# Antibody replacements against ketosteroid isomerase

The target is a bacterial ketosteroid isomerase. Its binding site combines helices rich in charged and polar residues, strands bearing hydrophobic side chains, and adjoining loops.

Target: MKENNKIILQKANEAISKGNYEEFLQYCTNDTKWIFVGDQILNGKEAVRKWMSNEYIQPPQNEVKNLIAENDYLTAIGQIAVMNENKESIKYSYCDVWRFRDGKMAELTAFVIEYKDLKDRK

Starting antibody Fv: VH: EVQLVQSGAEVKKPGESLKISCKGSGYTFTDHTIGWVRQMPGKGLEWMGDIDLKHDVIYYSEKFKVQVTISADKSISTAYLQWSSLKASDTAMYYCARDMGGRIIVFEYWGQGTLVTVSS VL: DIVMTQTPLSLSVTPGQPASISCRSSQSVESVYGRNHLHWYLQKPGQSPQLLIYEASNRYEGVPDRFSGSGSGTDFTLKISRVEAEDVGVYYCMQSKGIPITFGQGTKVEIK

Co-folded model of the target and the binder:
Amino acid sequence: MKENNKIILQKANEAISKGNYEEFLQYCTNDTKWIFVGDQILNGKEAVRKWMSNEYIQPPQNEVKNLIAENDYLTAIGQIAVMNENKESIKYSYCDVWRFRDGKMAELTAFVIEYKDLKDRK
Amino acid sequence: EVQLVQSGAEVKKPGESLKISCKGSGYTFTDHTIGWVRQMPGKGLEWMGDIDLKHDVIYYSEKFKVQVTISADKSISTAYLQWSSLKASDTAMYYCARDMGGRIIVFEYWGQGTLVTVSS
Amino acid sequence: DIVMTQTPLSLSVTPGQPASISCRSSQSVESVYGRNHLHWYLQKPGQSPQLLIYEASNRYEGVPDRFSGSGSGTDFTLKISRVEAEDVGVYYCMQSKGIPITFGQGTKVEIK
Repeated sequence: MKENNKIILQKANEAISKGNYEEFLQYCTNDTKWIFVGDQILNGKEAVRKWMSNEYIQPPQNEVKNLIAENDYLTAIGQIAVMNENKESIKYSYCDVWRFRDGKMAELTAFVIEYKDLKDRK
Repeated sequence: EVQLVQSGAEVKKPGESLKISCKGSGYTFTDHTIGWVRQMPGKGLEWMGDIDLKHDVIYYSEKFKVQVTISADKSISTAYLQWSSLKASDTAMYYCARDMGGRIIVFEYWGQGTLVTVSS
Repeated sequence: DIVMTQTPLSLSVTPGQPASISCRSSQSVESVYGRNHLHWYLQKPGQSPQLLIYEASNRYEGVPDRFSGSGSGTDFTLKISRVEAEDVGVYYCMQSKGIPITFGQGTKVEIK
């Protein structure tokens, strides 16, 4: 089950990287719930679909650094580059805690922080 | 040149059905989202819902979800807004609007509007 | 729903003078990727709305450079550096982060 959930997330991330957002949604439960900590909660596939349409001008570039599985949970830690409206690629560090139900992604709790080199003080 | 041309003004009675249209030209119709916006006489703008034509997904404002049906015919590049039973309170100007690129919900191009008058 | 509040609701301006319109949201319209889903429209008398500014500060193509937008999160401003007769109409802010999409009440700008 833990290894199966890792494979499911890898396939889902591959779908996003190709811009196949409807394929990604097939890996989610119908009542999937996405919690962006400090930002908002998205309830259901329809809310998630609209959010991805709003945020992903082009498919994001995702690099998973670590996957930590326990029971129905899979934590993905990595970096993601997302294009802004000025065609600039902005890098973020993330910690995505996925809860799976019946082999589908039922809940996301996401912590997202803009990546900055520690040497680049403001 | 991108254009959204809406069907003409309508005068209706309460309880009648109505389907108004929005025809897009000058772009690839199925690459975009078409939104519907209501403006009641002397009032501001209200988003009613939109249709993502690339993915065949319809989003409704909860306020309008059971009152109207949003649809499209891709073969003639036309989106529709439809009532099964009009009320006097549906008297308003109705705009269709196209988004910037199917993934960003900001209304770039607007139709000329369709005035719907519902009175006895 | 995210409530958008515009101030002032009405503005009477001498031609050539600046104008400033505030839009405040009940919740942040800034995404986790730092994008402000806040847009400005102008509806001239008898016309459809037209896009002026998207994502807080990006001037739409063909919009004169006397229009500028600023702000982030919950507090946004549209400025007209020198109001001209063609700028008369109702200005609306719109947020597209949350469902439903919502507009401000509008700010009527007229020449005195």

All structures and binding outcomes here are computed predictions, not measurements. Numbering is sequential along each chain. Binder residues are marked VH or VL, and unmarked residues belong to the target. Each design is made from and compared with the baseline, the best design so far.

## VH G102N + VL E30Y

Would this pair hurt binding?

Result: Yes, it is predicted to hurt greatly. The VH G102 backbone hydrogen-bonds to S53, while VL E30 only grazes D39. The variant has no reliable placement. Asparagine may fit poorly where glycine approaches the helix, but neither replacement is tested alone.

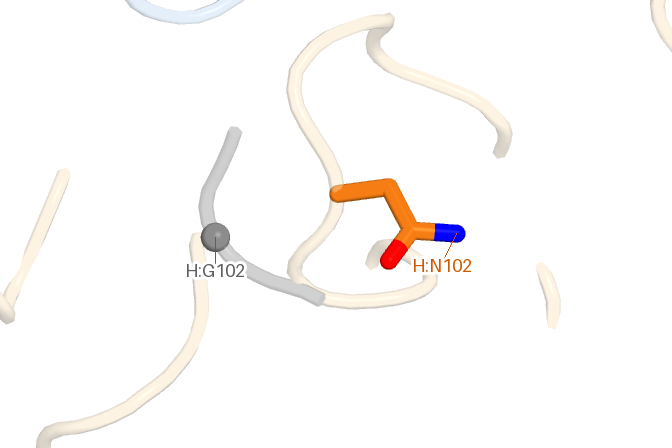
VH G102N is overlaid on the baseline pose, old side chain gray and new orange, with no target residue (blue in other close-ups) near enough to draw. In every panel, a dashed line is a polar contact in that particular model; some don't hold up in repeat predictions, and the text doesn't count them.

## VH D50Q + VL Y33F

What are these replacements likely to do to binding?

Result: Likely diminish it sharply. VH D50 forms a salt bridge with K50, and VL Y33 nestles against W51, Y56, V82, Y92 and V112. Glutamine removes the charge and phenylalanine the hydroxyl. Either loss might explain why no convincing complex emerges.

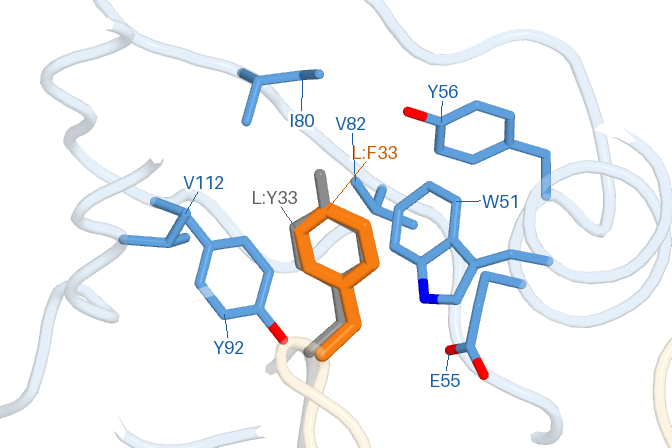
VL Y33F appears with target residues including W51, V82 and Y92.

## VH D50F + VL E55K

How does this design fare against the baseline?

Result: It is predicted to fare far worse. VL E55K could relieve repulsion from nearby E85, but VH D50F puts a bulky ring in place of K50's salt-bridge partner. That cost may dominate, although the new arrangement is uncertain.

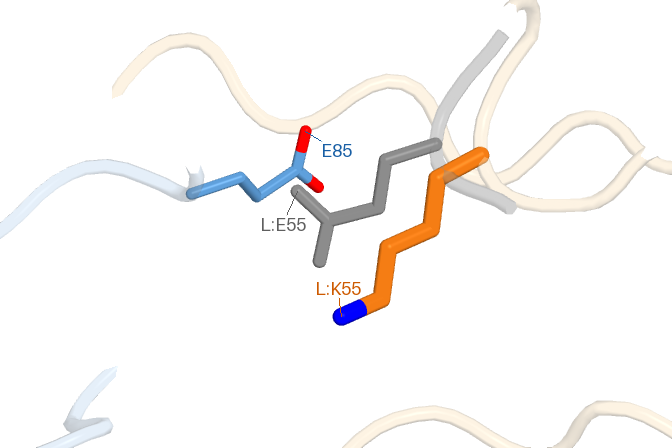
VL E55K is shown with target E85.

## VL G98Q + VL I99D

Does this pair make a better or a worse binder?

Result: A far better predicted binder, and the new baseline. VL I99 rests against K50; aspartate keeps that contact and adds a salt bridge. VL Q98 brushes Q40, where glycine has no steady contact. The charge pairing plausibly helps, but its effect is not isolated.

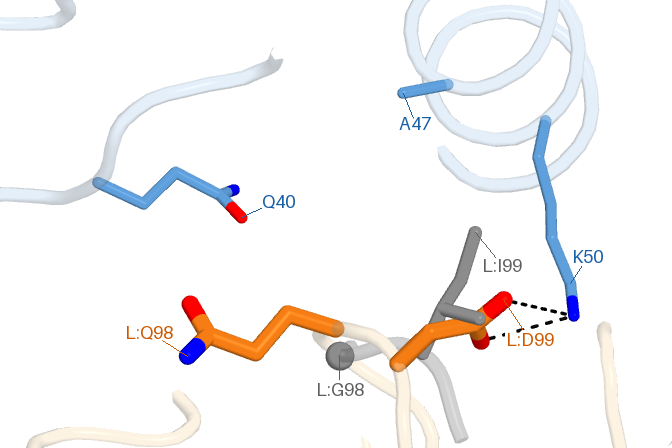
VL I99D + VL G98Q appear with target Q40, A47 and K50.

## VL E30R + VL Y33K + VL G34K

Do these replacements make the binder stick better?

Result: No, predicted binding is much worse. VL E30 and VL G34 make only glancing contacts, whereas VL Y33 fills a hydrophobic patch. The variant cannot be placed reliably, perhaps because lysine substitutes poorly for that ring.

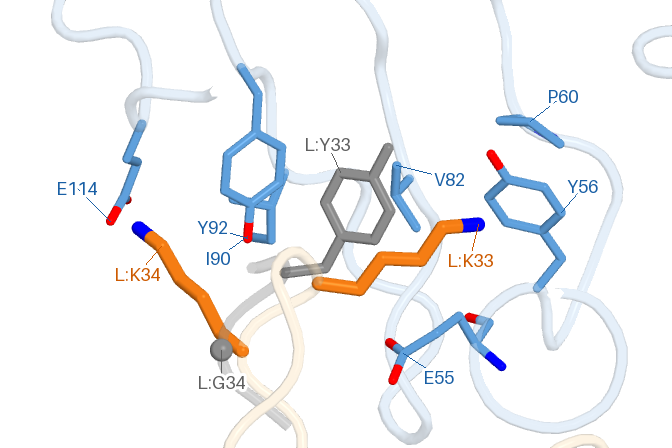
VL Y33K + VL G34K are overlaid on the baseline pose near target Y56, V82 and Y92.

## VH H55Q + VL H37Y

Would replacing these histidines weaken binding?

Result: Yes, a large loss is predicted. VH H55 hydrogen-bonds to E22 and lies against R49, but glutamine scarcely reaches either. VL H37Y keeps the hydrogen bond to target E55 and loses that to N54. VH R103 also loses contacts, and new packing elsewhere apparently fails to compensate.

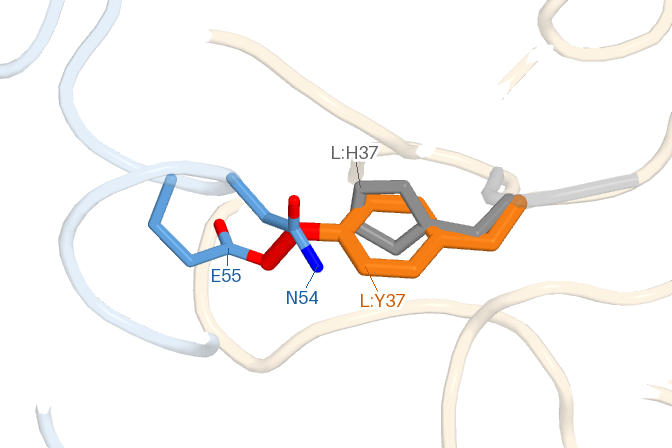
VL H37Y is shown with target N54 and E55.

## VH V57E + VL R35D + VL E55H

What is the likely effect of this combination?

Result: Much weaker predicted binding. VH V57 lies against E46 and R49, VL R35 hydrogen-bonds to the target backbone at N54 and E55, and VL E55 sits near E85. No dependable pose remains. Aspartate cannot donate arginine's hydrogen bonds, and the added glutamate may repel E46.

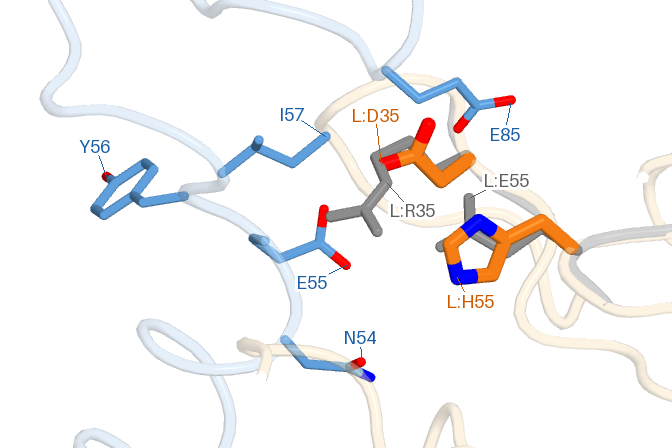
VL R35D + VL E55H are overlaid on the baseline pose near target N54, E55 and E85.

## VH R103M + VL Q98H

How does this pair compare with the baseline?

Result: It fares far worse in the prediction. VH R103 touches Y21, S53, Y56 and I57 and hydrogen-bonds to the backbone of M52 and Y56. Methionine retains only I57, and VL V32 loses contact with V112. These losses may outweigh the new hydrogen bond from VL H98 to Q40.

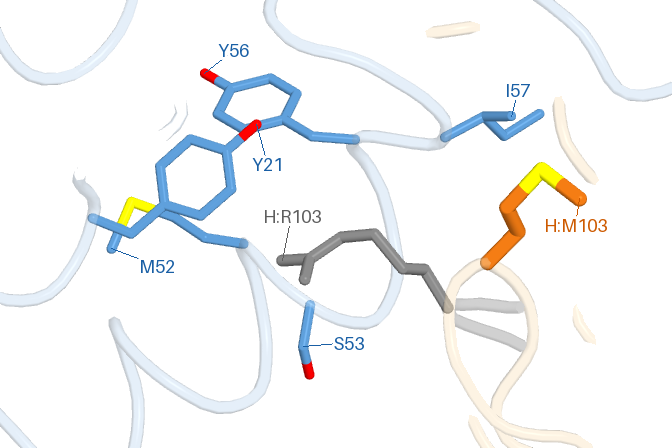
VH R103M appears with target Y21, M52, S53, Y56 and I57.

## VH D50G + VL S31R + VL Y33E

Is this a better or a worse binder?

Result: A far worse one, as modelled. The replacements remove a salt-bridge partner of K50, enlarge the serine that hydrogen-bonds to target E55, and bring charge to the hydrophobic patch. Any could contribute, and the variant finds no convincing placement.

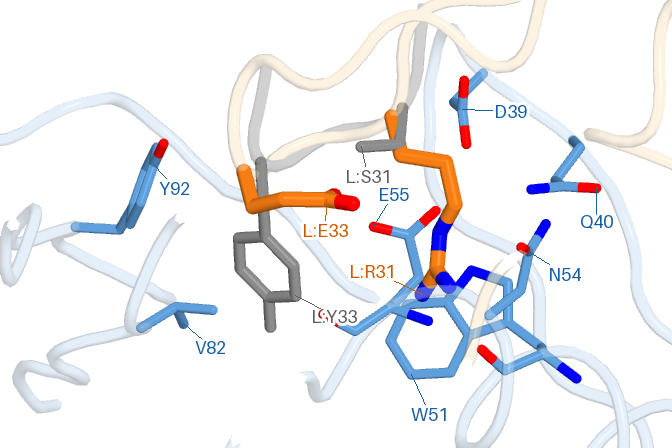
VL Y33E + VL S31R are overlaid on the baseline pose near target D39, W51, E55 and Y92.

## VH T33L + VH D52L

Do these leucines improve binding?

Result: Yes, predicted binding improves, and this becomes the baseline. Neither original residue contacts the target steadily. VH L52 now leans on R49, VH L33 skims K50, and VL Y33 gains contact with target E55. Leucine probably suits the nonpolar stems of these long, charged side chains.

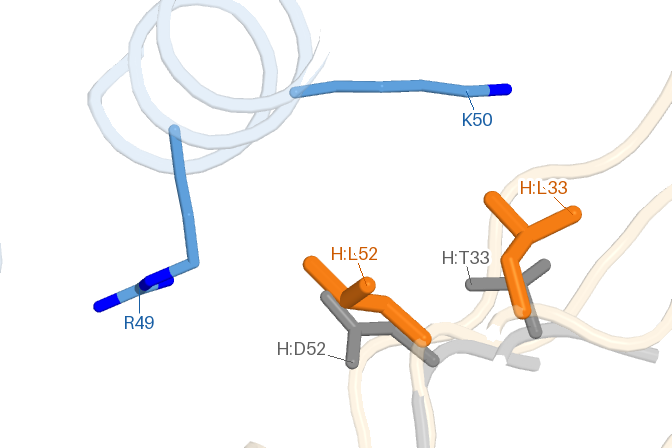
VH D52L + VH T33L are shown with target R49 and K50.

## VH L52V + VH R103K + VL S96Y

Would this combination hurt binding?

Result: Yes, it is predicted to hurt. The shorter VH V52 loses R49, and VH K103 keeps only I57 among arginine's partners. VL Y96 retains the backbone hydrogen bond to N54 and gains a hydrogen bond to K50, but VH I105 loses its K50 contact. The losses seem to outweigh the gain.

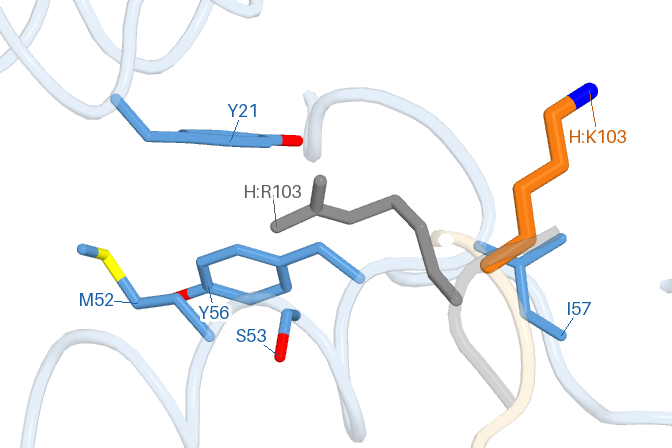
VH R103K appears with target Y21, M52, S53, Y56 and I57.

## VH I105T + VL R35D

What should this pair do to binding?

Result: It is expected to reduce it greatly. VH I105 presses against K50 and N54, while VL R35 bonds to the target backbone. Threonine offers less nonpolar surface, and aspartate may repel target E55, though the variant's pose is too uncertain to confirm either explanation.

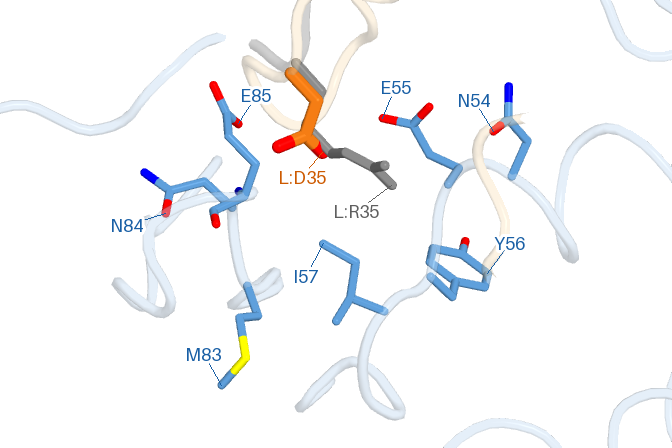
VL R35D is overlaid on the baseline pose near target N54, E55 and I57.

## VH Y59R + VL E30H

How does this design measure up?

Result: Its predicted binding is far worse. VH Y59 lies along E46 and K50 and hydrogen-bonds to the E46 backbone, while VL E30 hardly meets D39. No reliable complex emerges, possibly because arginine sacrifices the ring and brings positive charge beside K50.

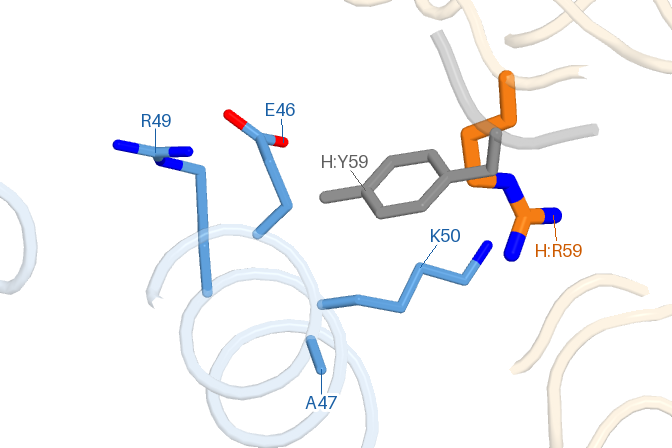
VH Y59R is shown with target E46, A47, R49 and K50.

## VL S31H + VL G34M

Do these replacements give a stronger or a weaker binder?

Result: A much weaker predicted binder. VL S31H trades its hydrogen bond to target E55 for bonds to D39, Q40 and W51. VL G34M turns a light touch on Y92 into packing, and VL R35 gains a salt bridge with target E55. These contacts do not explain the decline.

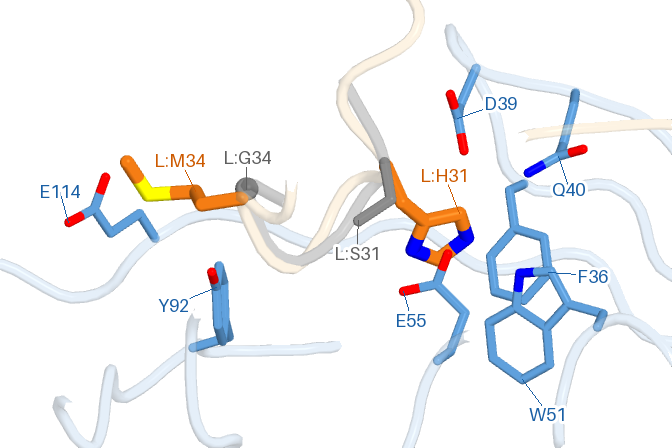
VL S31H + VL G34M appear with target residues including D39, Q40, W51 and Y92.

## VH R103G + VL S31G + VL G34N

Does this combination help the binder stick?

Result: Yes, predicted binding improves, and all three replacements are kept. VL N34 hydrogen-bonds to Y92, which glycine only brushes. However, VH G103 gives up arginine's extensive contacts, VL G31 loses the hydrogen bond to target E55, and VL Y33 loses some packing. The new bond or greater loop freedom may help, but contacts alone do not explain the gain.

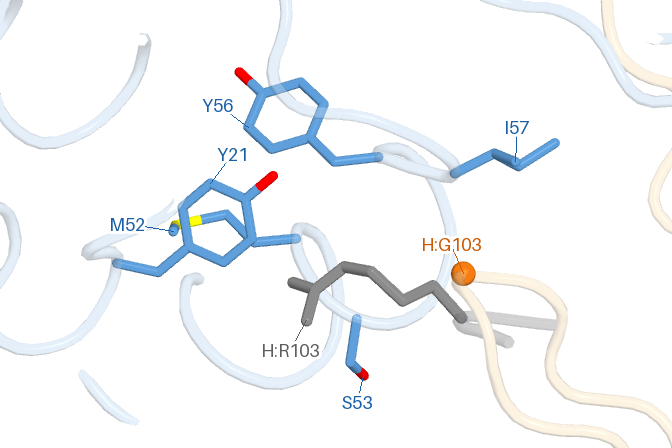
VH R103G appears with target Y21, M52, S53, Y56 and I57.

## What this target wants

The best design carries VH T33L + VH D52L + VH R103G + VL S31G + VL G34N + VL G98Q + VL I99D and is predicted to bind far better than the start.

Final design: VH: EVQLVQSGAEVKKPGESLKISCKGSGYTFTDHLIGWVRQMPGKGLEWMGDILLKHDVIYYSEKFKVQVTISADKSISTAYLQWSSLKASDTAMYYCARDMGGGIIVFEYWGQGTLVTVSS VL: DIVMTQTPLSLSVTPGQPASISCRSSQSVEGVYNRNHLHWYLQKPGQSPQLLIYEASNRYEGVPDRFSGSGSGTDFTLKISRVEAEDVGVYYCMQSKQDPITFGQGTKVEIK

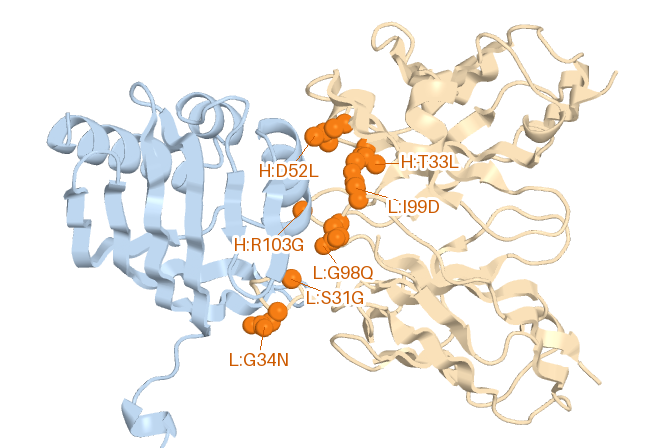
The final complex shows the target in pale blue and the binder in pale orange, with changed side chains as orange spheres.

The predictions favor surrounding target K50 with acids at VH 50 and VL 99, tyrosine at VH 59 and isoleucine at VH 105, while leucine at VH 52 covers R49. They also favor tyrosine at VL 33 against the hydrophobic patch, with arginine at VL 35 and histidine at VL 37 engaging target N54 and E55.

Glycine at VH 103 and VL 31 works alongside asparagine at VL 34, so even a well-connected arginine can be dispensable. The predictions argue against neutralizing VH D50, replacing VL Y33, making VL 35 acidic or enlarging VL 31. Because every design combines replacements, each single-position preference remains an inference.